Minibinder design against orotate phosphoribosyltransferase from Actinomycetota

Target sequence: MNTDKTLASQEYREDDREKLKGLLKEAIVFKETTLASGKKSHYYLDARLITLSSVGALLVSRVLLNMLQDYDVDAIGGMTMGADPIVSAVAVLGCLEDMSIDAFIVRKQAKEHGRQKQVEGPSIKGKKVVIVDDVVTSGGSLLQTVDAAQSAGAEVVLTTCLVDRQEGARDLLDKRDLKFEPVFTVKELL

Starting binder sequence: GYSEEEIEEEAEELADEYHDENGPDDNADAAEIDEAFIYYVGGVAPQFSDEELTRMSKLFYEFVKQ

In silico complex, binder last:
């Protein structure tokens, strides 16, 4: 693969973003379902069809690195298991692009002891971090991930996701004064 | 279509996935459980009809609350 100086160009970045949008749109499955609460659902998306694919992982990591170049970021992390392929791909591509960004993973709960470490990977203590998830609904999981990173001593400078379903995350994160920049809103994909 | 038993088995597998990742949480409300269903079912949704997914959502709720 050619290490192309155009990765940072506006025109190049728009091409990657448009290609990623196309992949995500193709992965959306339209189903008309009534959920247990009585609420209706109109579509489903398994983002791992993209994040675990060769081309998808590359596009995801390029789009995210382009976003992150405007931030002074030491690490990218997210809640297992949706974030795992994302943060790993960003770390690898970052290394190739001379952007030293470590990956970390946040568990949903401690595994063994009550105060067991939730954050896996190189230490994030005293570091500036970005929190990512693949698909965000209410934002509760994303916020839980932020709380875990802050408890480990990190400064969260950005929260993001591949797809914001626009089901409350903006308001939740705004209440906590957390910057939230999704790559796509679901409105853009439908 | 899928049989009632097959839909129930899938719902139970999704609920097991939920419990493995989230642990016991007797206080999860219907909105939280719906959110989890939407997330976990995404990989299998293409295989099931609208009606089968609606039924699966209700079974998922029941299994999660157990």
């Amino acid at each position: 693969m050619n290490t192309d100086k155009t990765l940072a160009s506006q025109e190049y970045r728009e091409d990657d973003r448009e290609k990623l949008k196309g992949l995500l749109k193709e992965a959306i499955v339209f189903k008309e379902t009534t959920l247990a609460s009585g609420k209706k659902s109109h579509y489903y998306l398994d983002a791992r069809l993209i994040t675990l694919s060769s081309v998808g992982a590359l596009l995801v990591s390029r789009v995210l690195l382009n976003m992150l170049q405007d931030y002074d970021v030491d690490a990218i992390g997210g809640m297992t298991m949706g974030a795992d392929p994302i943060v790993s791909a960003v770390a690898v591509l970052g290394c190739l692009e001379d952007m030293s960004i470590d990956a970390f993973i946040v568990r949903k709960q401690a595994k063994e002891h009550g105060r067991q470490k939730q954050v896996e990977g190189p230490s994030i203590k005293g570091k500036k971090v970005v929190i990512v998830d693949d698909v965000v609904t209410s934002g509760g999981s994303l916020l839980q991930t932020v709380d875990a990173a802050q408890s480990a001593g990190a400064e969260v400078v950005l929260t993001t996701c591949l797809v914001d379903r626009q089901e409350g995350a903006r308001d939740l994160l705004d209440k906590r004064d957390l910057k939230f920049e999704p790559v796509f809103t679901v409105k853009e994909l439908l | 279509g899928y049989s009632e038993e097959e839909i129930e088995e899938e719902a139970e597998e999704l609920a097991d996935e939920y419990h493995d990742e989230n642990g016991p949480d007797d206080n999860a409300d219907a909105a939280e459980i719906d959110e989890a269903f939407i997330y976990y079912v995404g990989g299998v949704a293409p295989q099931f009809s609208d009606e089968e997914l609606t039924r699966m959502s209700k079974l998922f709720y029941e299994f999660v609350k157990q």

All structures and changes in binding described here are computed predictions, and none has been measured.

Variant 1. T54Y is strongly disfavored by the calculation relative to the starting design. In binder helix 3, T54 rests against target T34 and hydrogen-bonds to its backbone. The tyrosine variant yields no reliable bound structure, so its contacts cannot be read. An aromatic ring may simply be too large for a position so close to the target strand.

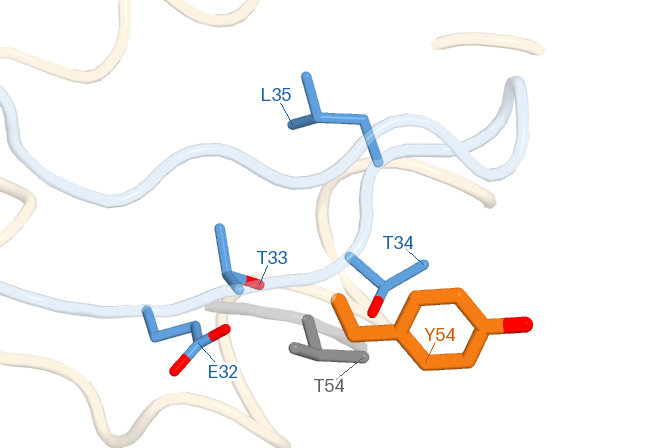
T54Y beside target E32, T33, T34 and L35, with the old side chain in gray, the new one in orange and the target's residues in blue. These views use one predicted model apiece and draw its polar contacts as dashes; the text goes by what most predictions agree on, which may be fewer bonds.

Variant 2. T54Q is disfavored. Glutamine keeps both the packing and the backbone hydrogen bond at target T34 and also reaches target T33, while binder D34 picks up contact with target A36. The added contacts do not account for the loss. Compact threonine may make the same bond with less crowding and less flexibility to give up, and it stays.

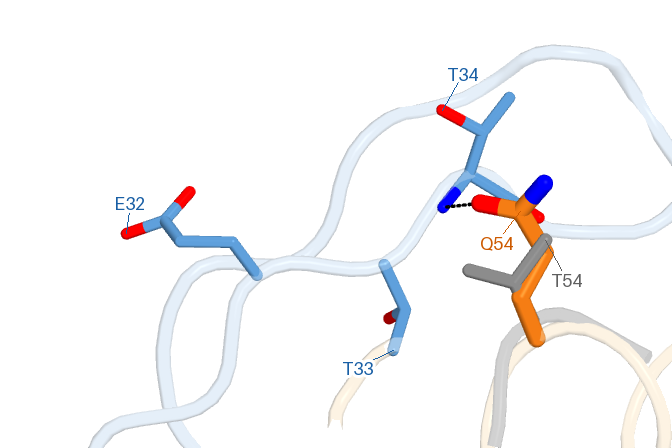
T54Q shown with target E32, T33 and T34.

Variant 3. The calculation disfavors G43L. This position, in the loop after binder helix 2, only grazes target D46 as either glycine or leucine, so the contacts offer no explanation. Glycine often adopts backbone angles at the end of a helix that other residues tolerate poorly, and that could be its role here.

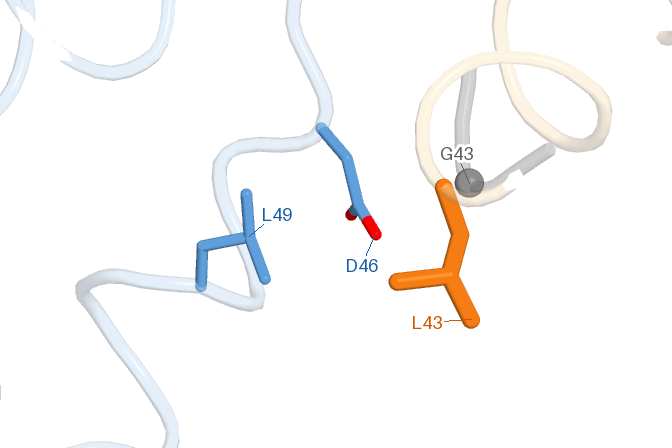
G43L near target D46 and L49.

Variant 4. G42S is favored and becomes the incumbent. At the end of binder helix 2, glycine has only glancing contact with target Y44 and D46, whereas serine sits against D46. A small polar side chain plausibly fills the gap beside this carboxylate without crowding it, although no hydrogen bond between them is seen.

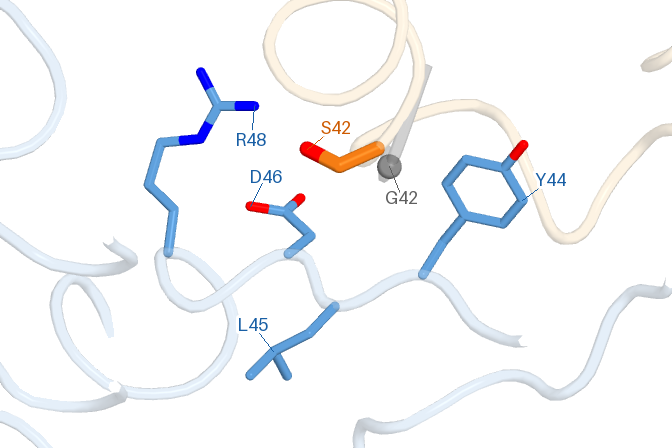
G42S with target Y44, L45, D46 and R48.

Variant 5. With G23L, the calculation shows no preference. The glycine, in a binder loop, has no lasting contact with the target. Leucine lies against target Q109 and hydrogen-bonds to it through the binder backbone, and binder D34 gains contact with target A36. These additions bring no predicted benefit, perhaps because ordering the loop costs about as much as they return. G23 is kept.

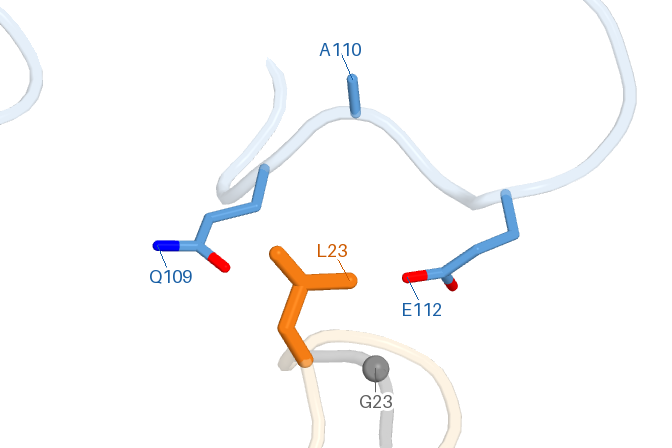
G23L next to target Q109, A110 and E112.

Variant 6. I33V is neutral. Although the position belongs to binder helix 2, neither isoleucine nor valine makes persistent contact with the target. Removing a methyl group away from the interface would be expected to matter little, and the incumbent stands.

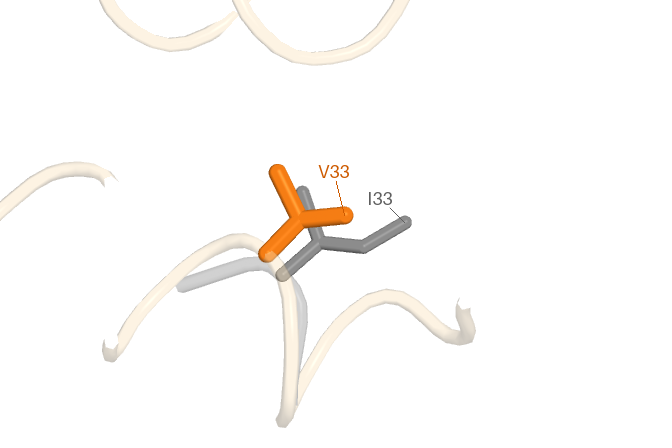
I33V, with no target residue near enough to be drawn.

Variant 7. E35K is disfavored by the calculation. From binder helix 2, E35 packs against target T137 and hydrogen-bonds to T137 and S138, including the S138 backbone. Lysine loses these bonds and merely brushes target S138 and E167. The hydroxyls and backbone of this target loop seem to need an acceptor, which lysine's ammonium group cannot supply.

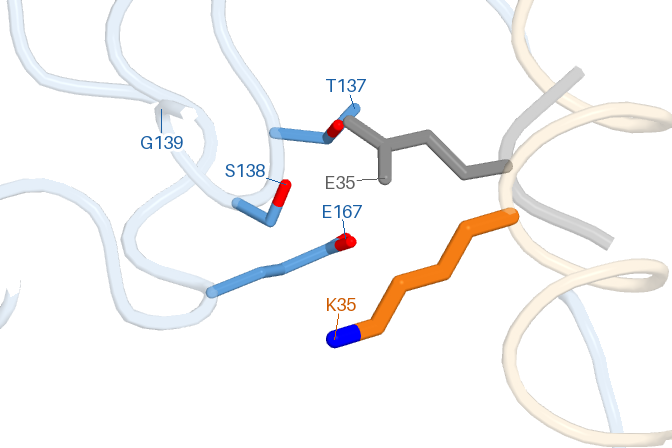
E35K among target T137, S138, G139 and E167.

Variant 8. The calculation strongly disfavors D34L. Binder D34, in helix 2, lies against target L35 and S37 and hydrogen-bonds to the backbone of A36 and S37 as well as the S37 side chain. With leucine, no trustworthy complex is predicted. Leucine is branched much like aspartate but cannot accept hydrogen bonds, so it would probably cover the polar groups of this target loop without satisfying them.

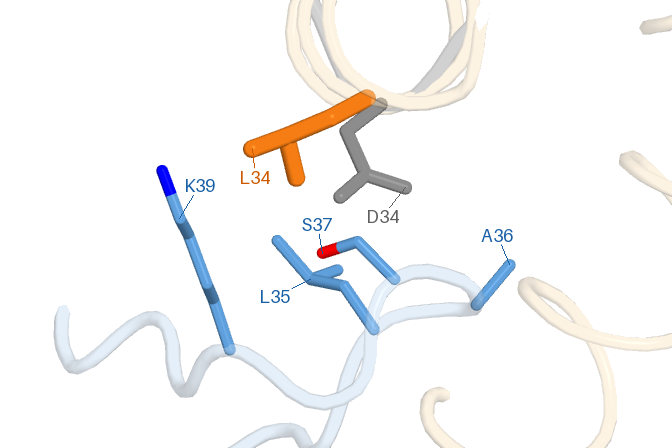
D34L with target L35, A36, S37 and K39.

Variant 9. P46W makes no appreciable difference. Proline, in the loop between binder helices 2 and 3, touches target V29, and tryptophan does the same without finding another partner. Much of the larger ring presumably remains in solvent. The proline is retained.

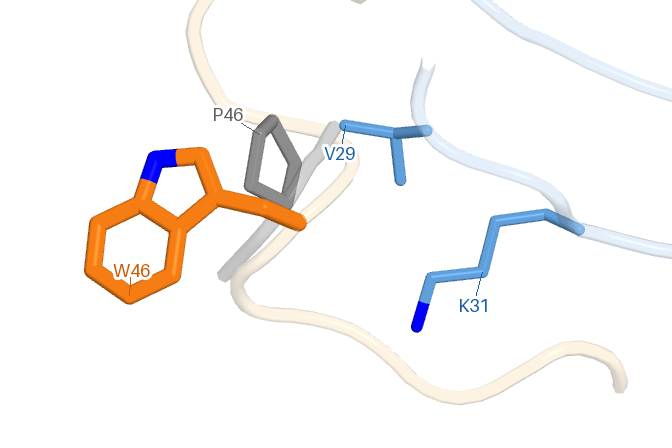
P46W beside target V29 and K31.

Variant 10. F48Y is neither favored nor disfavored. This binder loop residue hydrogen-bonds to target K31 through its own backbone, and tyrosine preserves that bond. The added hydroxyl gains no target contact, which fits the unchanged prediction, and F48 stays.

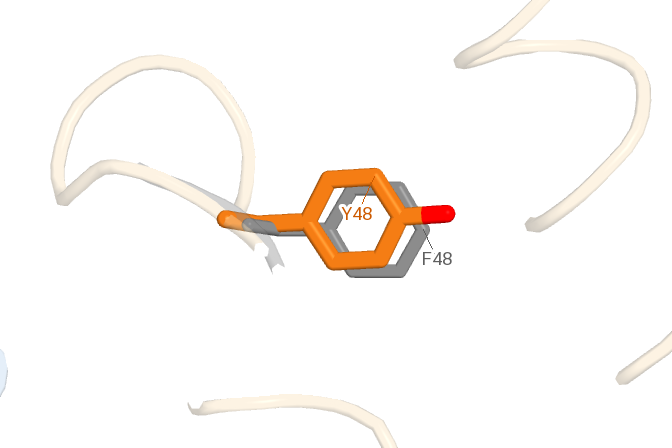
F48Y, which has no target residue within drawing distance.

Variant 11. S57D is strongly disfavored. In binder helix 3, S57 rests on target L35 and hydrogen-bonds to the backbone of target A36. Aspartate keeps both contacts. Elsewhere, binder D34 gains contact with target A36, and binder S42 bonds to the backbone of target L45. The contacts therefore do not explain the large loss. One possibility is the cost of burying a charge beside a leucine, on the same target segment that already holds the carboxylate of binder D34.

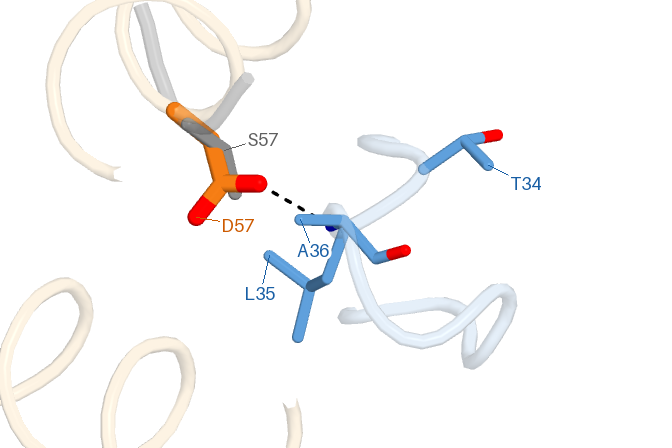
S57D against target T34, L35 and A36.

Variant 12. E35L is also disfavored by the calculation. Leucine packs against target T137, S138 and E167 but makes none of the glutamate's hydrogen bonds. Together with the lysine result, this suggests that the site rewards an acceptor and that nonpolar contact is a poor substitute.

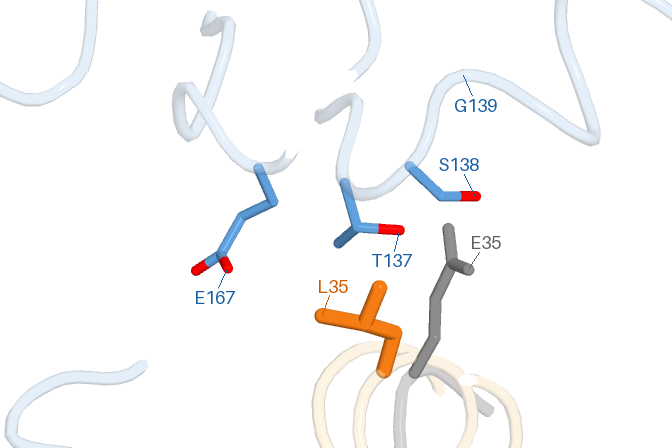
E35L with target T137, S138, G139 and E167.

Variant 13. The calculation is indifferent to P46K. Lysine touches target V29 just as proline and tryptophan do. Since such different side chains fare alike, binder position 46 appears to be a permissive spot at the edge of the interface. The incumbent is unchanged.

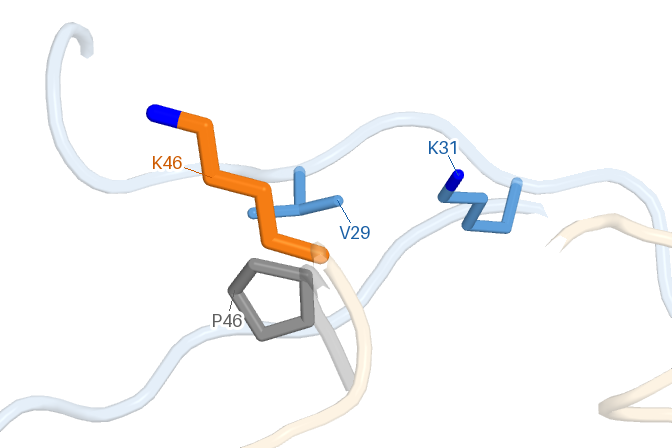
P46K near target V29 and K31.

Variant 14. D34G is disfavored. Glycine gives up the hydrogen bonds to target A36 and S37 and keeps only a faint contact with target L35. The penalty is smaller than with leucine, possibly because leaving the site open to water costs less than filling it with an unsuitable group. Glycine may also weaken the binder helix.

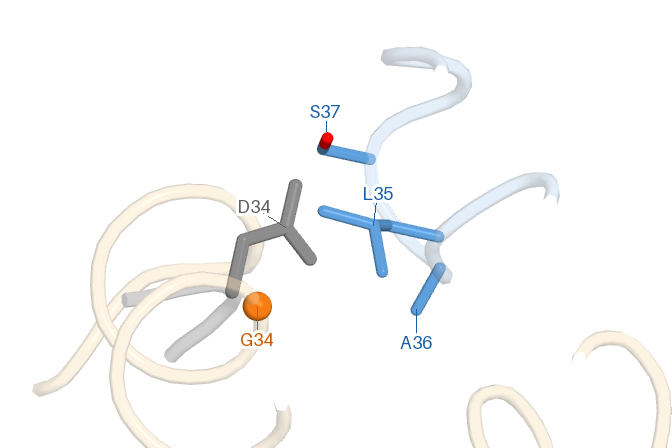
D34G facing target L35, A36 and S37.

Variant 15. A30V is favored by the calculation and joins G42S in the new incumbent. In binder helix 2, alanine touches only target S37, while valine covers A36 as well. A hydrogen bond from binder Y39 to the backbone of target G82, seen in the starting design, also returns. The gain plausibly comes from slightly more nonpolar surface against the loop that binder D34 holds, though the restored bond may contribute.

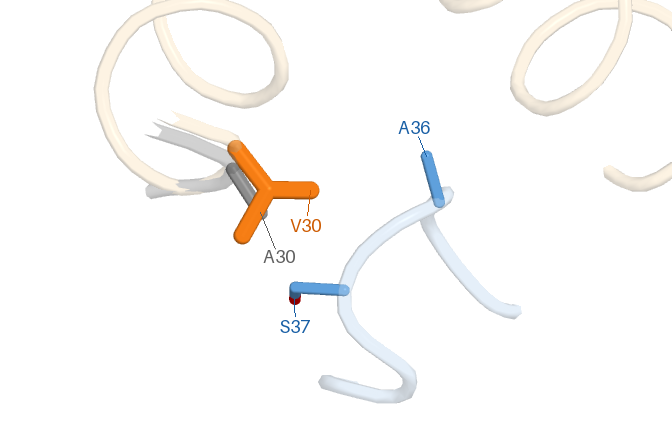
A30V alongside target A36 and S37.

Variant 16. D34N is strongly disfavored against the new incumbent. Asparagine keeps the packing on target L35 and the bond to the A36 backbone, but loses the bonds to both the backbone and side chain of target S37. It is nearly the same size as aspartate, yet is uncharged and has a donor in place of an accepting oxygen. The loop thus seems to need the full carboxylate. As with leucine, a mismatched side chain appears to cost more than an absent one.

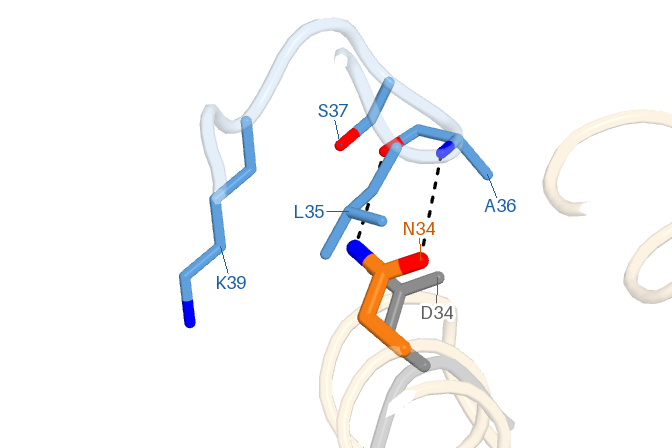
D34N with target L35, A36, S37 and K39.

Variant 17. I38E comes out about level with the incumbent and is not adopted. In binder helix 2, isoleucine packs against target L35, Y44 and R165. Glutamate keeps the L35 and Y44 contacts, hydrogen-bonds to target S41 and forms a salt bridge with R165, but it also comes close to the like charge of target E167. That repulsion and the cost of shedding water may cancel the new polar bonds.

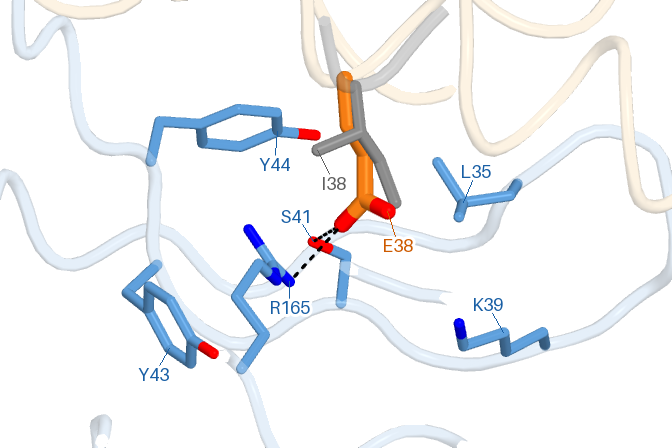
I38E surrounded by target L35, K39, S41, Y43, Y44 and R165.

The best design overall is A30V+G42S. The calculation strongly favors it over the starting design and predicts its interface with confidence.

Final binder sequence: GYSEEEIEEEAEELADEYHDENGPDDNADVAEIDEAFIYYVSGVAPQFSDEELTRMSKLFYEFVKQ

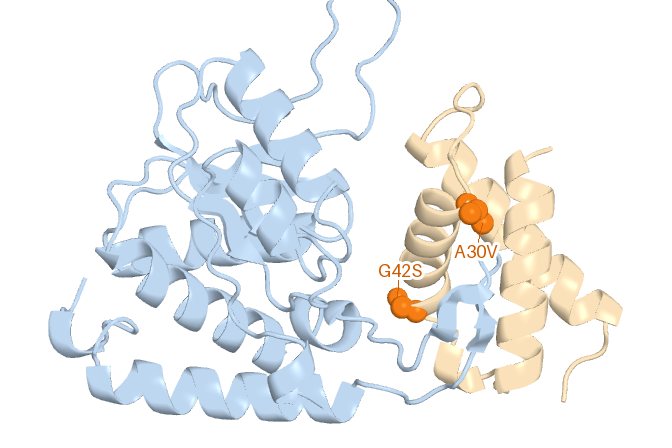
The whole final complex, with the target in pale blue, the binder in pale orange and the side chains that differ from the start as orange spheres.

The predictions favor a binder that closely matches the target segment from T33 to S37. Binder position 34 needs aspartate to bond with the A36–S37 loop, and even the closely related asparagine is heavily penalized. Binder positions 54 and 57 do best with threonine and serine, small uncharged residues that bond to the backbone of the same segment. At a separate loop, target T137 and S138 favor an acceptor, supplied by binder E35.

The predicted gains come from small increases in size at nearby gaps: valine at binder position 30 against target A36 and S37, and serine at position 42 against target D46. Binder position 38, which lies on target L35 and Y44, takes isoleucine or glutamate about equally well, and positions 23, 33, 46 and 48 tolerate the substitutions tried. The modelled interface also includes binder F37 on target L35, V41 and A45 on target Y44, and E21 and Y40 paired with target K108, but these positions are untested.

The calculation argues against replacing binder D34, removing the acceptor at position 35, enlarging position 54, placing an acid at position 57 or exchanging G43 for leucine. Extra contacts alone are a poor guide on this target, since several variants add them and still come out level or disfavored.